The target is a DUF6916 family protein from an uncultured Litoreibacter sp.

Target sequence: MFDFEPDHFEQIIGQQVLVSDGQNQLTLIVEDVKIRDKGPATSSLGAPATPSGFRQSFSVGLRGPVDPILPDRVCQMELPRFGVHELFISPYSADDAGTYYEIVFA

Starting nanobody, numbered sequentially: QVQLQESGGGLVQAGGSLRLSCAVSGSNVRIRLADWYRQAPGKQRELVASLVNGQGPEYADSVKGRFTITRDNAKNTVYLQMNSLKPEDTAVYYCHAYVFNFGPPLSRGDYWGQGTQVTVSS

Computed backbone of the complex, before any changes:
Amino acid sequence: MFDFEPDHFEQIIGQQVLVSDGQNQLTLIVEDVKIRDKGPATSSLGAPATPSGFRQSFSVGLRGPVDPILPDRVCQMELPRFGVHELFISPYSADDAGTYYEIVFA
Amino acid sequence: QVQLQESGGGLVQAGGSLRLSCAVSGSNVRIRLADWYRQAPGKQRELVASLVNGQGPEYADSVKGRFTITRDNAKNTVYLQMNSLKPEDTAVYYCHAYVFNFGPPLSRGDYWGQGTQVTVSS
Repeated sequence: MFDFEPDHFEQIIGQQVLVSDGQNQLTLIVEDVKIRDKGPATSSLGAPATPSGFRQSFSVGLRGPVDPILPDRVCQMELPRFGVHELFISPYSADDAGTYYEIVFA
Repeated sequence: QVQLQESGGGLVQAGGSLRLSCAVSGSNVRIRLADWYRQAPGKQRELVASLVNGQGPEYADSVKGRFTITRDNAKNTVYLQMNSLKPEDTAVYYCHAYVFNFGPPLSRGDYWGQGTQVTVSS
């Protein structure tokens, strides 16, 4: 598995990714990257305080069409610059403008 | 409503074992990430074990080889198997989970249990 870091996804914010769950094929837009706090202390400049033995945790937010809704599962994703990967994607919100997804890395 | 309930804590002799459980309640919910933290009196809460979908488990150096985090997706339950317990493992252990609710409506959030006491006597 490619060892993703937050800056990999930060490079493609606003860009399209192609996603397949085996039944549906959708285009999603990468919207944001958020660092997840895992330790008792983190520096204001990043995660040098990630506890020993643990990877930096982060989330990637994506937006897709209102329907169809991708299920909570591993999907094949074609990423600009980074190729095809299998990533666990989950819908977390929906409105009249779209359905919103998250990929969680730890 | 999503709630986390820890169990399995107690008093144990050094060298003994305990298995902690963390049951995640709610209809139509899935755990994306689960952690165990611990906090000894007068110390900061520390991350002990972490498990994310699609990735292998990770552990604090102080517990590697002794503790194992697992989960049962059918039961929405996370476990911490603690072997070769030492007095320094004495702490309140907290379950944390990042939970997705597929509703409707869709939602997600971080949830914490109330904690379960583990006391290891020498």

All structures and mutation effects here are computed predictions, not measurements.

The first candidate has isoleucine in place of Leu106 in the binder's CDR3, which lowers predicted affinity. Leucine lies against the target's Pro91, Tyr92 and Ser93, while isoleucine reaches only Tyr92. Branching closer to the backbone may cost it that reach. The starting design remains the parent.

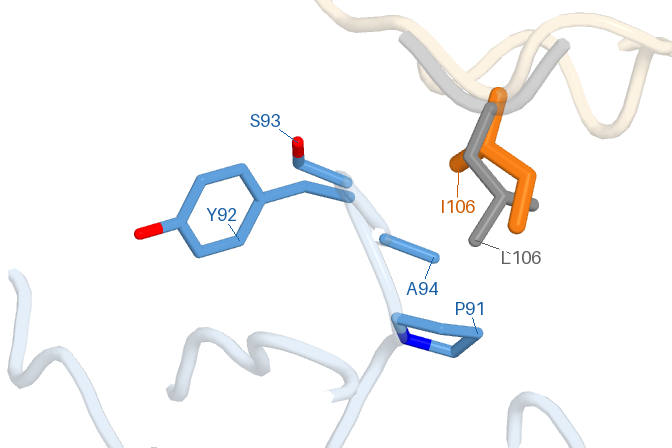
Isoleucine in place of Leu106 near target Pro91, Tyr92 and Ser93, with the old side chain gray, the new one orange and target residues blue. The close-ups each come from a single predicted structure, whose polar contacts are dashed; the text counts only contacts that most of the models share.

Tyrosine in place of Arg30 in CDR1, with phenylalanine in place of Arg108 in CDR3, hurts predicted binding badly. In the parent, Arg30 only grazes target Asp72, but Arg108 rests on target Tyr92 and forms a salt bridge with Glu102. Phenylalanine cannot supply that charge, though this candidate has no reliable pose from which to read new contacts.

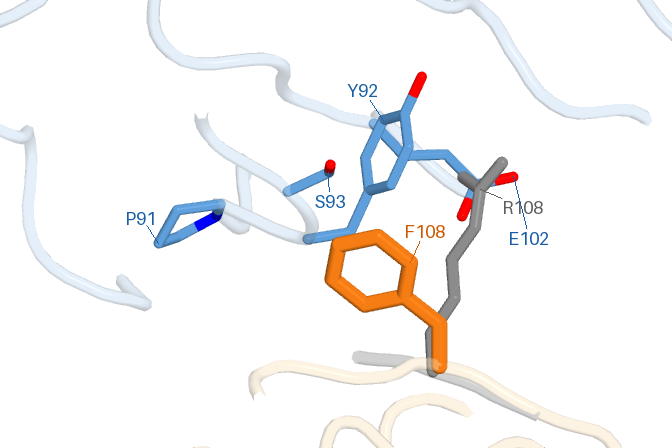
Phenylalanine in place of Arg108, overlaid on the parent's pose near target Tyr92 and Glu102.

Asparagine in place of Tyr98 and serine in place of Arg108, both in CDR3, strongly destabilize the modelled complex. Tyr98 normally packs against target Arg36, Glu102 and Val104 and hydrogen-bonds to Glu102. The new pose is again uncertain, but shortening both side chains plausibly leaves that glutamate poorly partnered.

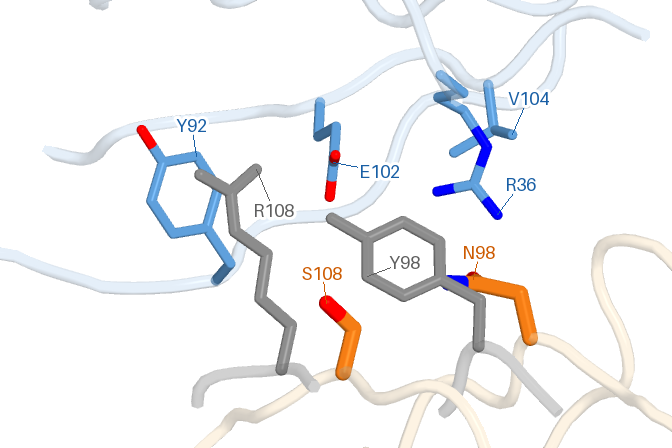
Asparagine in place of Tyr98 and serine in place of Arg108, with target Arg36, Tyr92, Glu102 and Val104.

If you put leucine in place of Asn53 in CDR2 and valine in place of Arg108, predicted binding goes down sharply. Leucine keeps the contact with target Phe88, and valine the one with Tyr92. The missing salt bridge to Glu102 is the likelier cause, and a new one between binder Arg30 and target Asp72 does not compensate.

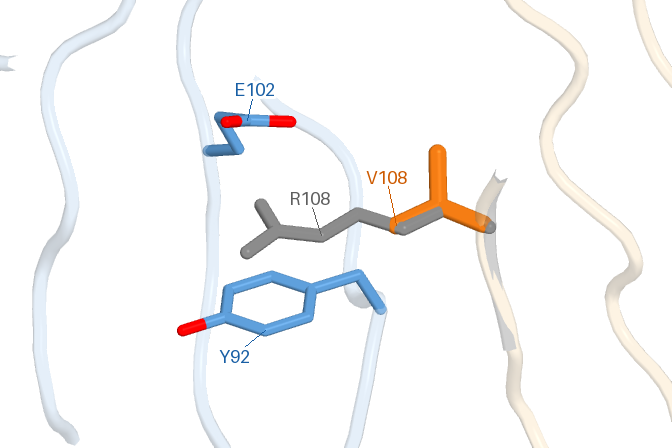
Valine in place of Arg108 beside target Tyr92 and Glu102.

When leucine in place of Glu58 in CDR2 and tyrosine in place of Phe100 in CDR3 are modelled together, the complex is stabilized. Leucine gives up salt bridges to target Lys38 and Arg55 but stays on Phe54. Tyrosine keeps the ring against target Ser90 and Tyr92, and its hydroxyl adds a hydrogen bond to Glu102. Elsewhere, binder Arg30 pairs with target Asp72, while binder Phe102 lets go of Asp72 and Pro91. The new hydrogen bond is an appealing explanation, but neither mutation is tested alone. This becomes the parent.

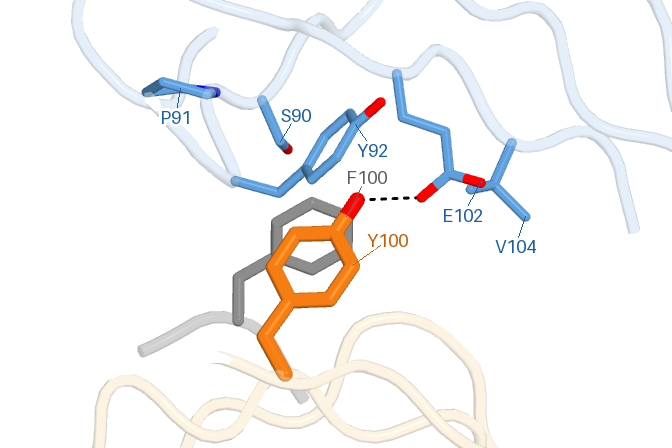
Tyrosine in place of Phe100, with target Ser90, Tyr92 and Glu102.

With lysine in place of Arg32 in CDR1 and alanine in place of Asn101 in CDR3, the binder is expected to bind better. Arginine lies on target Phe88 and Val104. Lysine leaves them to form a salt bridge with Asp72, keeping the hydrogen bond to Ser90. Position 101 has no lasting target contact either way, which points toward the lysine without proving it. Both mutations carry forward.

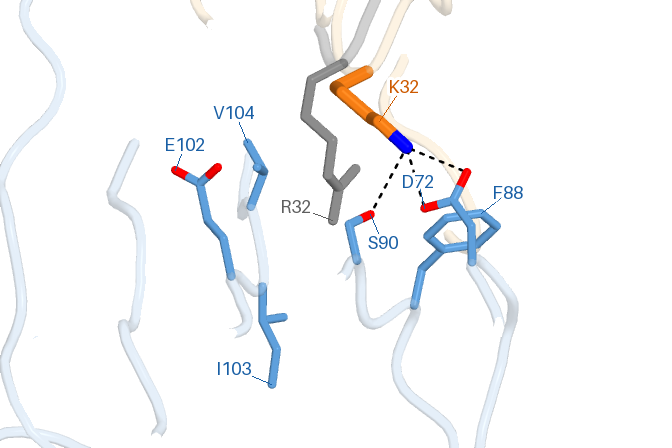
Lysine in place of Arg32, with target Asp72, Phe88, Ser90 and Val104.

Here's what aspartate in place of His96 and valine in place of Arg108 do to CDR3: they greatly lower predicted affinity. Histidine only brushes target Arg36 and Lys38, and aspartate pairs with neither despite their positive charge. Valine loses arginine's hold on both Tyr92 and Glu102, probably the larger cost.

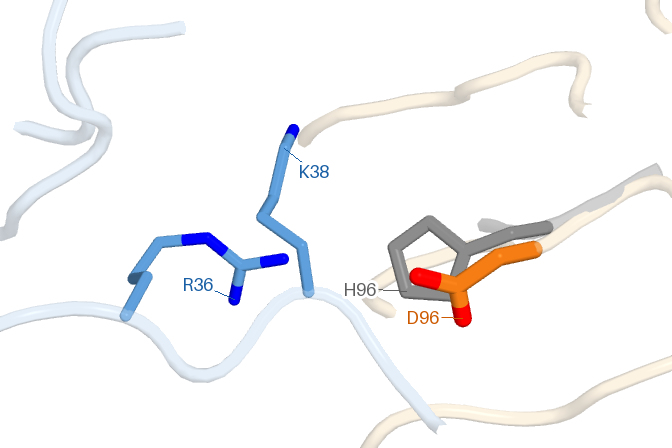
Aspartate in place of His96 near target Arg36 and Lys38.

Arginine in place of Lys32, with lysine in place of neighboring Leu33, hurts predicted binding severely. Arginine returns to target Phe88 and Val104, giving up the Asp72 salt bridge. Leu33 covers target Val104 and Ala106, a nonpolar patch that probably suits a charge poorly, and lysine keeps only Ala106. Binder Asp35 and Ser50 also lose their links to target Lys38.

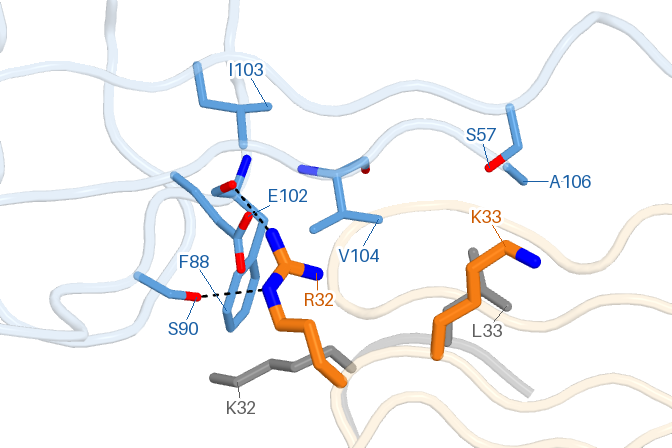
Arginine in place of Lys32 and lysine in place of Leu33, with target Phe88, Ser90, Val104 and Ala106.

Alanine in place of Val52 in CDR2 stabilizes the modelled complex. Valine touches target Val104 and Ala106, and alanine only Ala106, but binder Gln55 now packs against target Phe105 and hydrogen-bonds to the Ala106 backbone. The smaller side chain seems to let the loop settle closer to the target's C-terminus. This is the new parent.

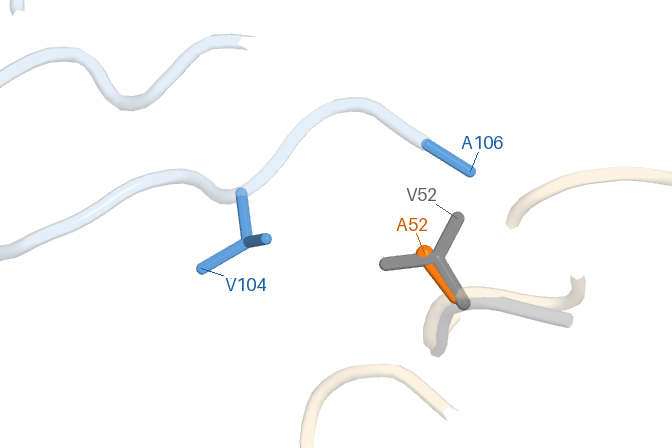
Alanine in place of Val52 beside target Val104 and Ala106.

If you put tryptophan in place of Tyr100, predicted binding goes down. The larger ring spreads over target Ser90, Pro91, Tyr92 and Glu102 but loses the hydrogen bond to Glu102. Extra surface apparently cannot replace a well-placed hydroxyl.

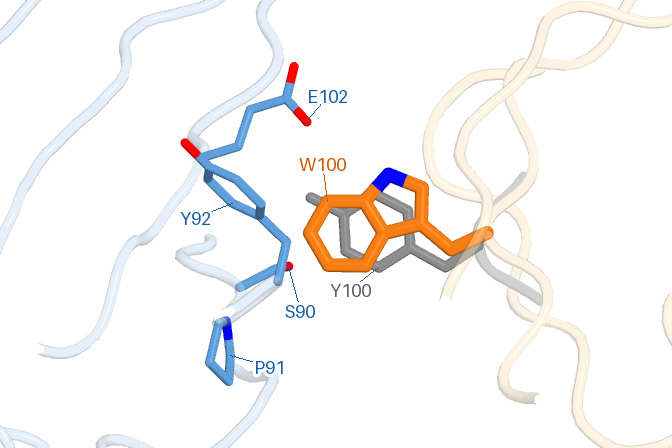
Tryptophan in place of Tyr100, with target Ser90, Pro91, Tyr92 and Glu102.

When isoleucine in place of Leu106 is modelled on the current parent, the complex is essentially unaffected. Leucine now packs only against target Tyr92, which isoleucine just skims. There is presumably less to lose than in the starting design. The parent keeps leucine.

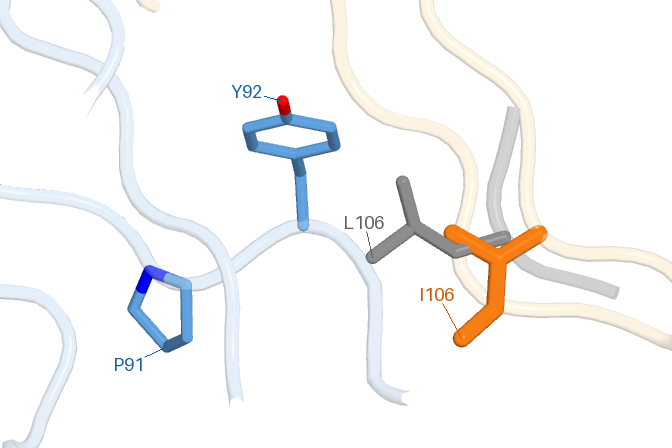
Isoleucine in place of Leu106 near target Pro91 and Tyr92.

With serine in place of Leu106 and histidine in place of Arg108, the binder is expected to bind much worse. Serine hardly reaches target Tyr92. Histidine stays on that ring but offers Glu102 a hydrogen bond instead of a salt bridge. Binder Lys32 abandons target Asp72 and Ser90 for Glu102, as though filling in for the missing charge.

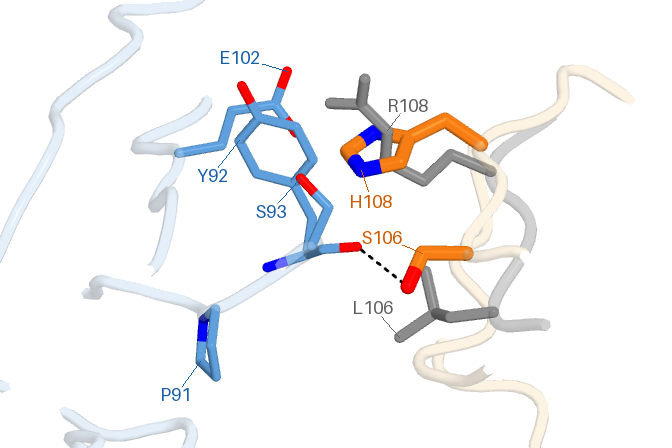
Serine in place of Leu106 and histidine in place of Arg108, with target Tyr92 and Glu102.

Tyrosine in place of Leu58, together with leucine in place of Tyr98, lowers predicted affinity a great deal. At 58, either residue covers target Phe54, Arg55 and Ala106. At 98, leucine retains only Val104, losing the packing on Arg36 and the hydrogen bond to Glu102, so suspicion falls mainly there.

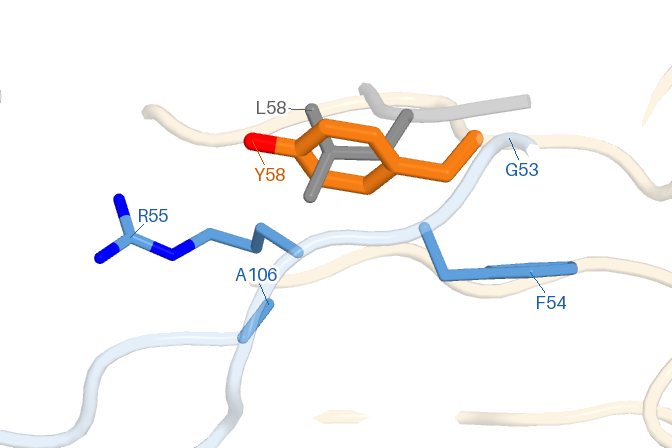
Tyrosine in place of Leu58, with target Phe54, Arg55 and Ala106.

Tyrosine in place of Gly54 in CDR2, plus tyrosine in place of Arg108, hurts predicted binding heavily. Where glycine hardly touches the target, Tyr54 packs against Val74, Glu86 and Phe88 and hydrogen-bonds to Glu86. Tyr108 stays on target Tyr92 but loses the Glu102 salt bridge. That loss may outweigh the new contacts, though replacing glycine could also strain the loop.

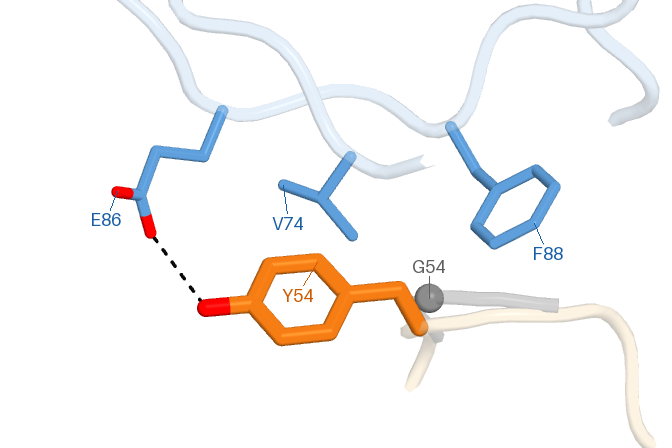
Tyrosine in place of Gly54, with target Val74, Glu86 and Phe88.

Glycine in place of Tyr100 destabilizes the modelled complex. The ring's packing on target Ser90 and Tyr92 disappears, along with the hydrogen bond to Glu102. Binder Lys32 again switches from target Asp72 to Glu102, suggesting that this glutamate draws in another partner when it loses one.

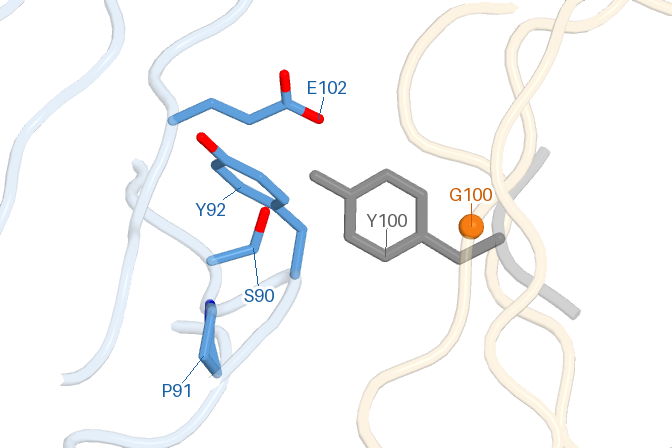
Glycine in place of Tyr100, with target Ser90, Tyr92 and Glu102.

If you put leucine in place of Ala52 and tryptophan in place of Tyr59 in CDR2, predicted binding drops steeply. Leucine meets target Val104 and Phe105 instead of Ala106, the pose shifts, and binder Gln55 loses its grip on Val104 and Phe105. Position 59 only grazes target Phe54 with either ring. Crowding at 52 would fit the earlier benefit of alanine, although tryptophan may contribute.

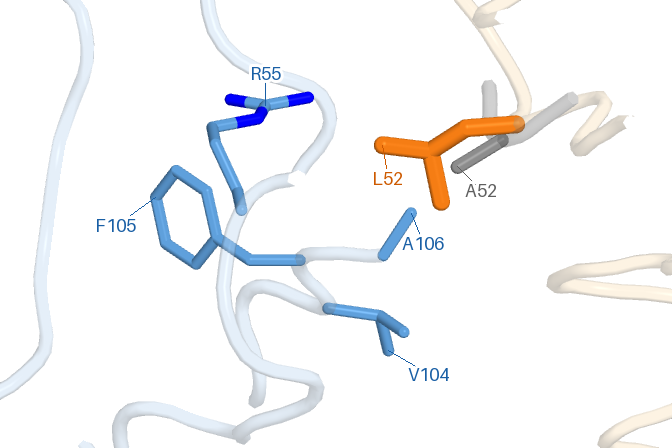
Leucine in place of Ala52, with target Val104, Phe105 and Ala106.

When phenylalanine in place of Leu51 in CDR2 and arginine in place of Tyr98 are modelled, the complex is greatly destabilized. Position 51 stays at the fringe of target Ala106. Arginine gains a salt bridge to Glu102 but loses tyrosine's packing on Arg36 and Val104, and binder Asp110 loses its salt bridge to target Arg36. Charge alone seems a poor substitute for the ring.

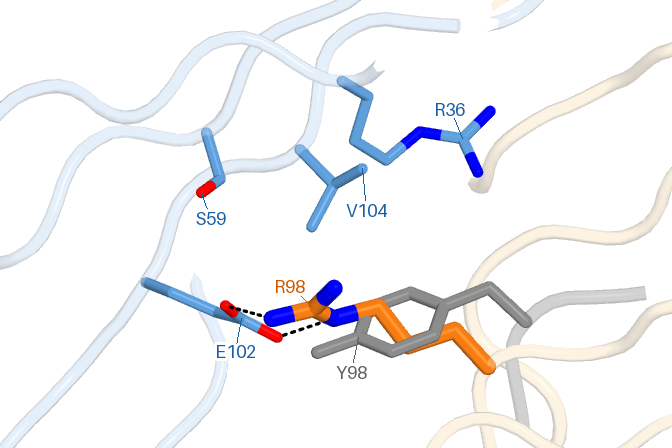
Arginine in place of Tyr98, with target Arg36, Glu102 and Val104.

With valine in place of Asn28 in CDR1, the binder is expected to bind about equally well. Neither residue makes a lasting target contact, and the parent keeps asparagine.

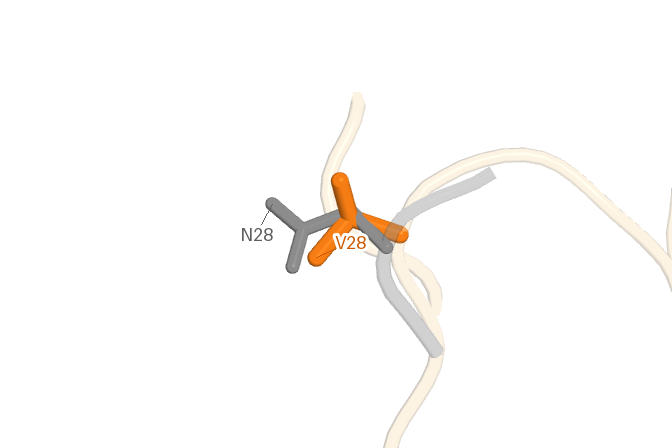
Valine in place of Asn28, with no target residue close enough to draw.

The best design is therefore the parent carrying Lys32, Ala52, Leu58, Tyr100 and Ala101. It has a confidently modelled interface and is predicted to bind far better than the starting nanobody.

Final sequence: QVQLQESGGGLVQAGGSLRLSCAVSGSNVRIKLADWYRQAPGKQRELVASLANGQGPLYADSVKGRFTITRDNAKNTVYLQMNSLKPEDTAVYYCHAYVYAFGPPLSRGDYWGQGTQVTVSS

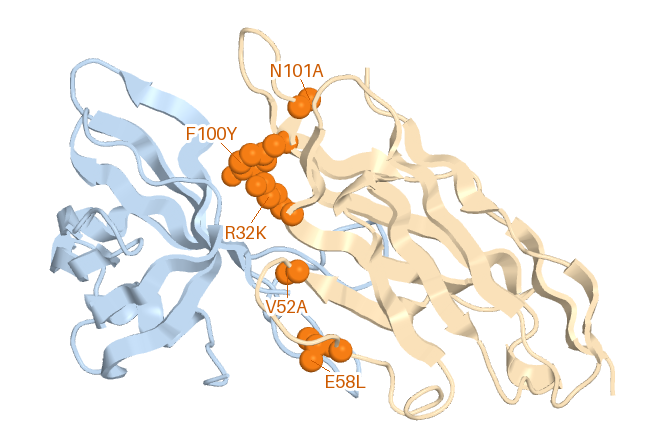
The final complex, with the target pale blue, the binder pale orange and side chains that differ from the start as orange spheres.

The predictions favor a binder that surrounds target Glu102 with hydrogen bonds from Tyr98 and Tyr100 and a salt bridge from Arg108, while those same side chains pack against the target's Arg36, Val104, Ser90 and Tyr92. Tyrosine at 100 beats both tryptophan and glycine. Every candidate replacing Tyr98 or Arg108 fares far worse, though each also carries a second mutation.

Around that core, the favored design pairs binder Arg30 and Lys32 with target Asp72, Asp35 with target Lys38, and Asp110 with target Arg36. It uses leucines at 33 and 58 against the target's Val104, Ala106 and Phe54, and a small residue at 52 that appears to let Gln55 reach the C-terminal backbone. The predictions argue against bulk at 52, probably against charge at 33, and above all against giving up a partner of Glu102 for more packing.